# Tuning a nanobody against a Myroides RelE/ParE toxin

A helical phenylalanine, with acidic residues close by, is the landmark of this site on a type II toxin-antitoxin RelE/ParE family toxin from Myroides. The binder is a 119-residue nanobody.

Target sequence: MNYTKNMTYNIVILPSAIHDLDAIFEYYFLISKRILNSFKKEFDKTLKVLKSNPFFQIRYNDIRAISIKKFPYVIFFRVDPYKQMIHIVAVFNTSQNSDKYPV

Starting nanobody: QVQLVESGGGLVQAGGSLRLSCTASGRTANSFRTAWFRQAPGKEREFLATVFRLTNFAYYMDSVKGRFTISRDKGKNTVYLQMDSLKPEDTAVYYCTASDRRDRNIKYWGQGTQVTVSS

That phenylalanine is target F25, and its acidic neighbours are D22 and E26. The nanobody meets it with CDR2, one of three binding loops, while CDR3 lies along the start of the same helix and the framework reaches the target's strands. Residues are numbered sequentially along each chain, not by an antibody scheme. All structures and binding outcomes here are computational estimates, and none has been measured.

## 1. R33A

Binder R33, in CDR1, rests against target D22 and forms a salt bridge with it. With alanine in its place, the design scores level with the starting nanobody, which remains the current lead.

A33 still touches D22, and binder R53 picks up a salt bridge to it. This replacement partner may explain why the loss costs so little.

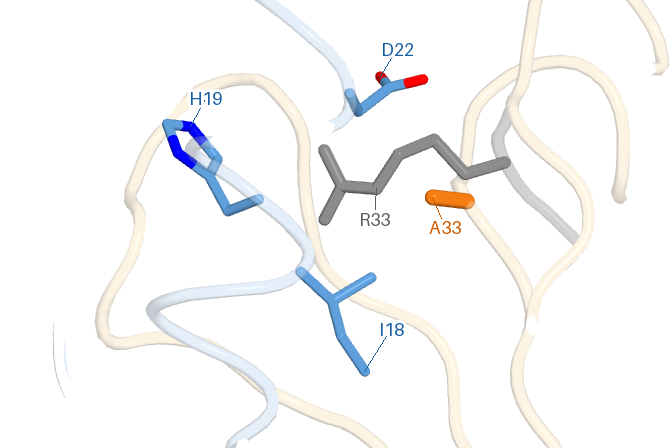
R33A is shown near target I18, H19 and D22, with the old side chain gray, the new one orange and target residues blue. In every panel, a dashed line is a polar contact in that particular model; the text counts only contacts that most of the models share.

## 2. F57V

In CDR2, binder F57 lies against target L36 and K40. Substituting valine gives a design that scores above the start and becomes the current lead.

V57 keeps L36 and touches target F29 in place of K40. A compact, branched side chain probably fits this hydrophobic patch more comfortably than a ring, even though a few contacts disappear elsewhere.

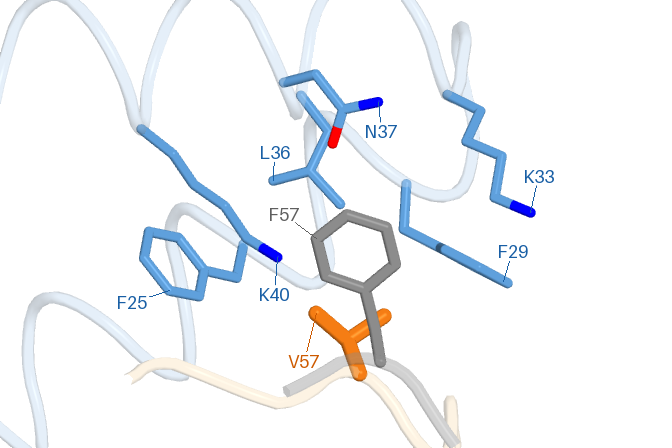
F57V is shown with target F25, F29, L36 and K40.

## 3. L54R and T55V

Two CDR2 neighbours change: L54, which only grazes target E26, and T55, which leans on target F29. The pair scores above the current lead, and both substitutions are carried forward with V57.

R54 lies against E26 and forms a salt bridge with it, while V55 touches both E26 and F29. Complementary charge and a more hydrophobic partner for F29 could each help, but their contributions cannot be separated.

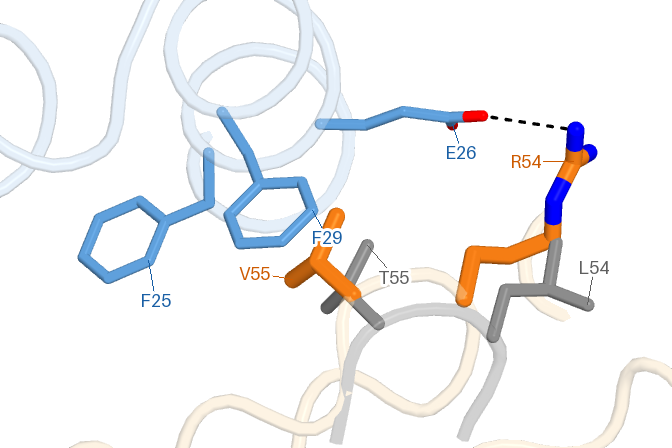
L54R and T55V appear beside target F25, E26 and F29.

## 4. Y59H and R101K

Binder Y59, in CDR2, contacts target F25 and F43 and hydrogen-bonds to D44. Binder R101, in CDR3, forms salt bridges with target D22 and E26 and a backbone hydrogen bond to H19. Replacing both yields a design scoring far below the current lead.

H59 keeps the aromatic contacts but loses the D44 bond, and K101 loses D22. Both side chains are shorter, so inadequate reach may be the problem at either position.

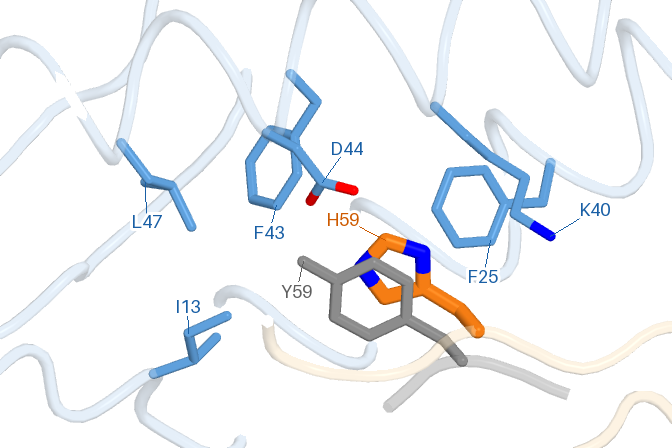
Y59H is drawn among target F25, K40, F43 and D44.

## 5. R54T and D103S

Threonine replaces binder R54, the salt-bridge partner of target E26, and serine replaces CDR3 residue D103, which only brushes target H19. This design scores below the current lead and is set aside.

T54 touches E26 without pairing with its charge, S103 stays peripheral, and binder R101 no longer rests on target D22. The missing salt bridge is the likelier cause, though neither substitution is tested alone.

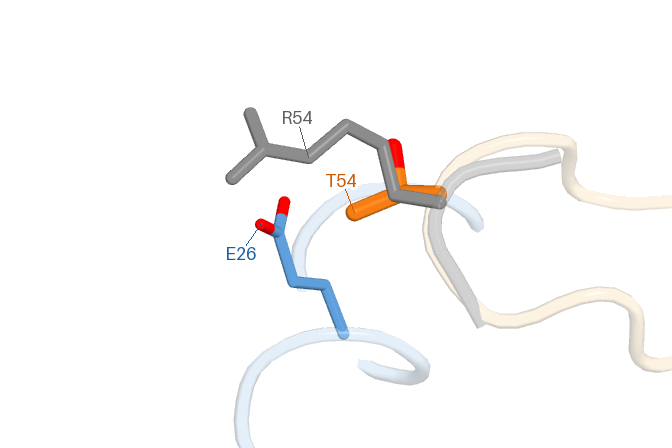
R54T is shown next to target E26.

## 6. R54F and R104P

Here phenylalanine replaces binder R54 at target E26, and proline replaces R104 in CDR3. R104 lies on target S16 and H19, shares a backbone-to-backbone hydrogen bond with S16 and forms a salt bridge with D20. The result scores far below the current lead.

F54 touches target E26 and L30, and P104 still meets S16 and H19. Both salt bridges and the backbone bond are gone, however, and nonpolar contact apparently cannot compensate.

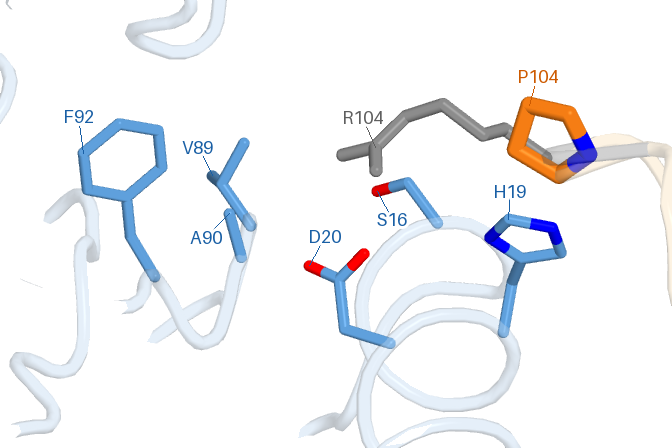
R104P appears with target S16, H19, D20 and F92.

## 7. R104P

Proline alone now replaces binder R104, the partner of target S16, H19 and D20. Again the design scores far below the current lead, so this substitution is enough for a large drop.

P104 touches only H19. Proline has neither a positive charge for D20 nor a backbone NH to donate, and its ring restricts loop shape. Any of these could contribute.

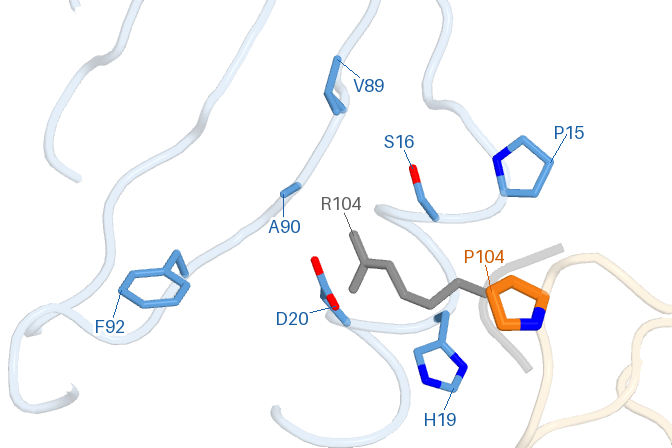
R104P is drawn near target P15, S16, H19 and D20.

## 8. R101K and I106V

Both substitutions are in CDR3, where R101 pairs with target D22 and E26 and I106 sits against target P15. Together they score below the current lead.

V106 retains P15, and K101 keeps the backbone bond to target H19 but makes neither salt bridge. Arginine's broad guanidinium group probably spans two acids better than lysine's amine can, although the smaller valine may share the cost.

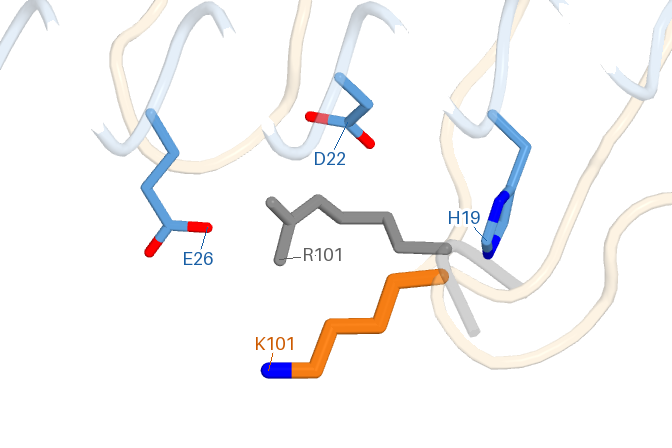
R101K is shown with target H19, D22 and E26.

## 9. I106Y

Tyrosine takes the place of binder I106, against target P15. The design scores far below the current lead, and isoleucine stays.

Y106 touches P15 and adds target I18, but contacts vanish between binder R33 and I18, binder E44 and target M85, and binder R101 and target D22. The bulky ring may nudge the whole nanobody out of position, so a local gain can mislead.

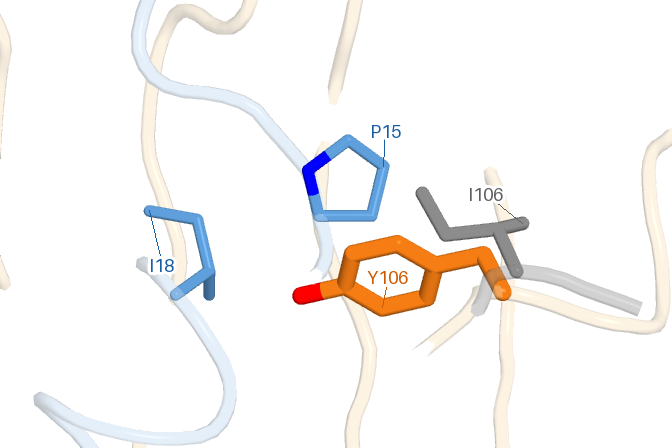
I106Y appears beside target P15 and I18.

## 10. F52I and R104Y

Binder F52, in CDR2, nestles against target L21, D22 and F25, while binder R104 engages S16, H19 and D20. With isoleucine and tyrosine respectively, the design scores far below the current lead.

The complex cannot be modelled reliably, so there are no new contacts to interpret. Losing the aromatic packing, the D20 salt bridge or both is a plausible but unconfirmed explanation.

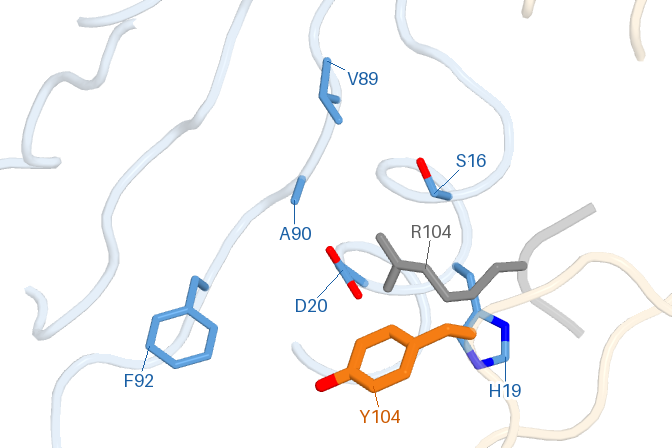
R104Y is drawn with target S16, H19, D20 and F92.

## 11. T50Y and D103L

These binder residues make only glancing contact: T50, in CDR2, with target I18, and D103 with target H19. The substituted design scores below the current lead.

L103 remains marginal, while Y50 reaches target D22 and F25. Other contacts shift, with binder F52 losing target L21 and binder R54 no longer lying against E26. The added ring may crowd an already occupied region, though leucine's effect is not isolated.

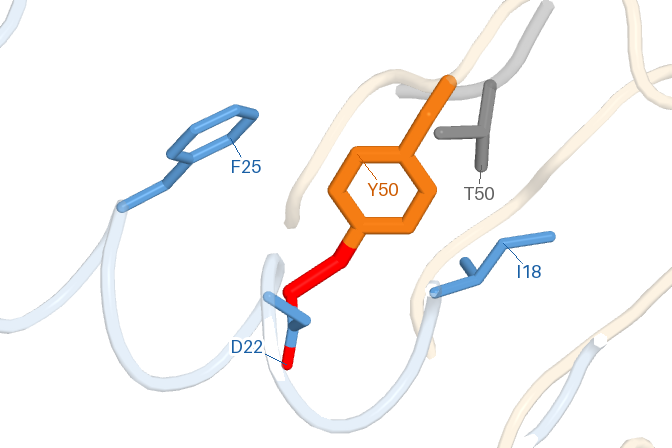
T50Y is shown among target I18, D22 and F25.

## 12. V57L and Y59I

In the current lead, binder V57 touches target F25 and L36, and binder Y59 meets F25, F43 and D44. Leucine and isoleucine at these positions score far below that lead.

L57 preserves valine's contacts, but I59 keeps only F25. The loss of F43 packing and the D44 hydrogen bond seems the main cost, and a new salt bridge between binder D62 and target K51 does not rescue the design.

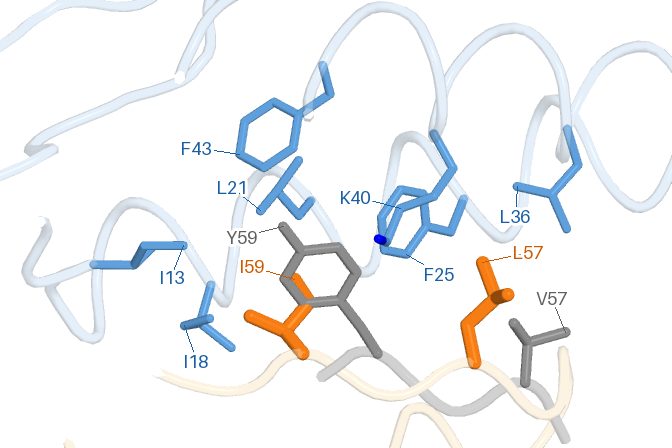
V57L and Y59I appear with target F25, L36, K40 and F43.

## 13. R101T and R104K

Two CDR3 arginines change: R101, paired with target D22 and E26, and R104, paired with target D20. The combination scores far below the current lead.

T101 merely skims target H19 and D22. K104 keeps the D20 salt bridge and H19 contact but loses target S16, backbone bond included. Either loss could matter, and retaining the charge at 104 is not sufficient here.

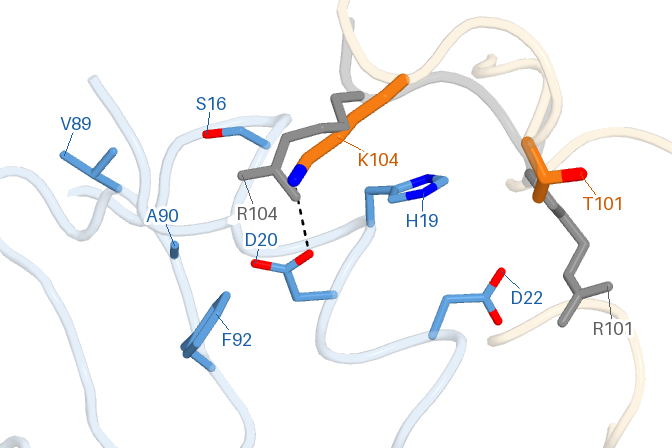
R101T and R104K are drawn near target S16, H19, D20 and D22.

## 14. D103K and K107Q

In CDR3, D103 scarcely reaches target H19, and K107 has no consistent target partner. With lysine and glutamine respectively, the design scores above the current lead and replaces it.

Neither new residue engages the target more closely, so their own contacts do not explain the gain. Elsewhere, binder R104 adds a hydrogen bond to H19 and binder Y59 regains target K40. A subtle loop adjustment, or a more suitable charge near the acidic helix, may be responsible.

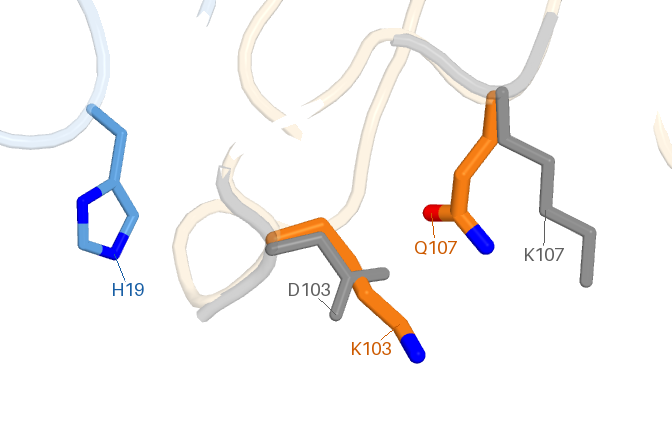
D103K and K107Q are shown with target H19.

## 15. R54A and R101Y

Binder R54 and R101 both form salt bridges with target E26, and R101 also pairs with D22. Changing them to alanine and tyrosine leaves the design scoring far below the current lead.

A54 still touches E26, Y101 hardly meets target H19 and D22, and binder R104 loses its hydrogen bond to H19. Removing both positive partners of E26 probably accounts for much of the fall.

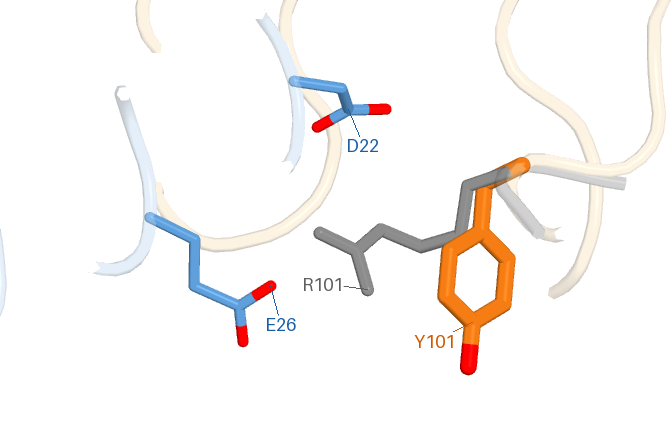
R101Y appears beside target D22 and E26.

## 16. V57M and R101N

Binder V57 now contacts target F25, F29 and L36, while binder R101 spans D22 and E26. The design with methionine and asparagine scores below the current lead, and neither substitution is kept.

M57 loses F29. N101 makes a backbone hydrogen bond to target H19 but no salt bridges, and binder K65 loses its pairing with target D44. Poorer charge matching and poorer hydrophobic fit may both contribute.

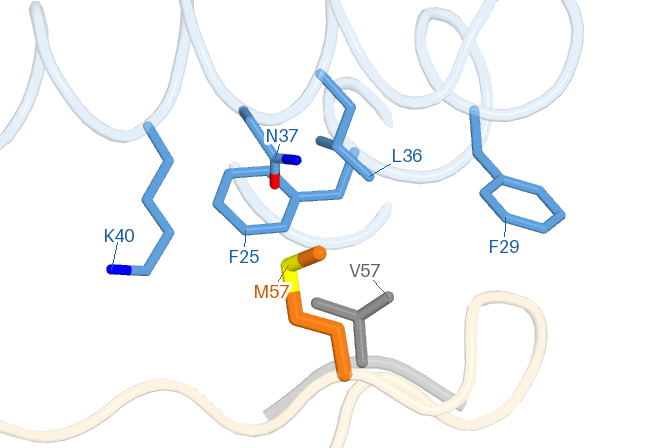
V57M is drawn among target F25, F29, L36 and K40.

## What this target wants from a binder

The overall best is design 14, carrying L54R, T55V, F57V, D103K and K107Q. It scores far above the start, and its interface is predicted with confidence.

Final nanobody: QVQLVESGGGLVQAGGSLRLSCTASGRTANSFRTAWFRQAPGKEREFLATVFRRVNVAYYMDSVKGRFTISRDKGKNTVYLQMDSLKPEDTAVYYCTASDRRKRNIQYWGQGTQVTVSS

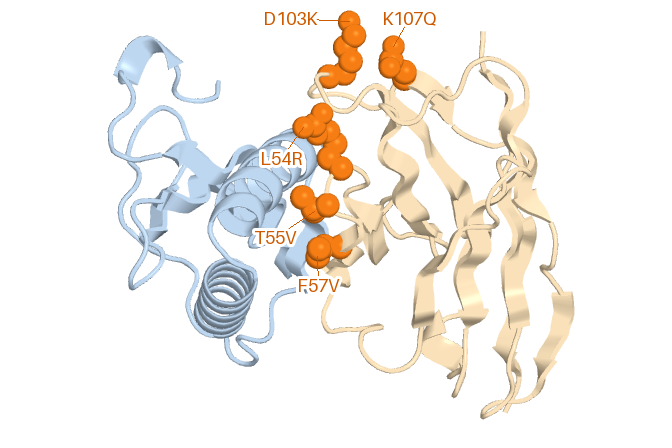
The final complex shows the target in pale blue and the binder in pale orange, with side chains that differ from the start as orange spheres.

The predictions favor arginines along the target's acidic helix: binder R54 for E26, R101 for D22 and E26, and R104 for D20, with its backbone bonded to S16. Every design replacing one of these scores below its lead, even with lysine, although only R104 is replaced alone. Binder R33 appears dispensable.

Around target F25 and F29, the favored arrangement combines compact valines at binder positions 55 and 57 with aromatic F52 and Y59. Tyrosine seems to suit 59 because it offers both a ring for target F43 and a hydroxyl for D44. Binder I106 covers target P15, while framework residues E44, F47 and M61 meet the strands but remain untested. At the edge, binder K103 and Q107 are favored as a pair.

For predicted binding, avoid proline at 104 and tyrosine at 106, and be wary of extra bulk at 50 or 57. Above all, the predictions favor preserving the salt bridges to the acidic helix and the packing around them.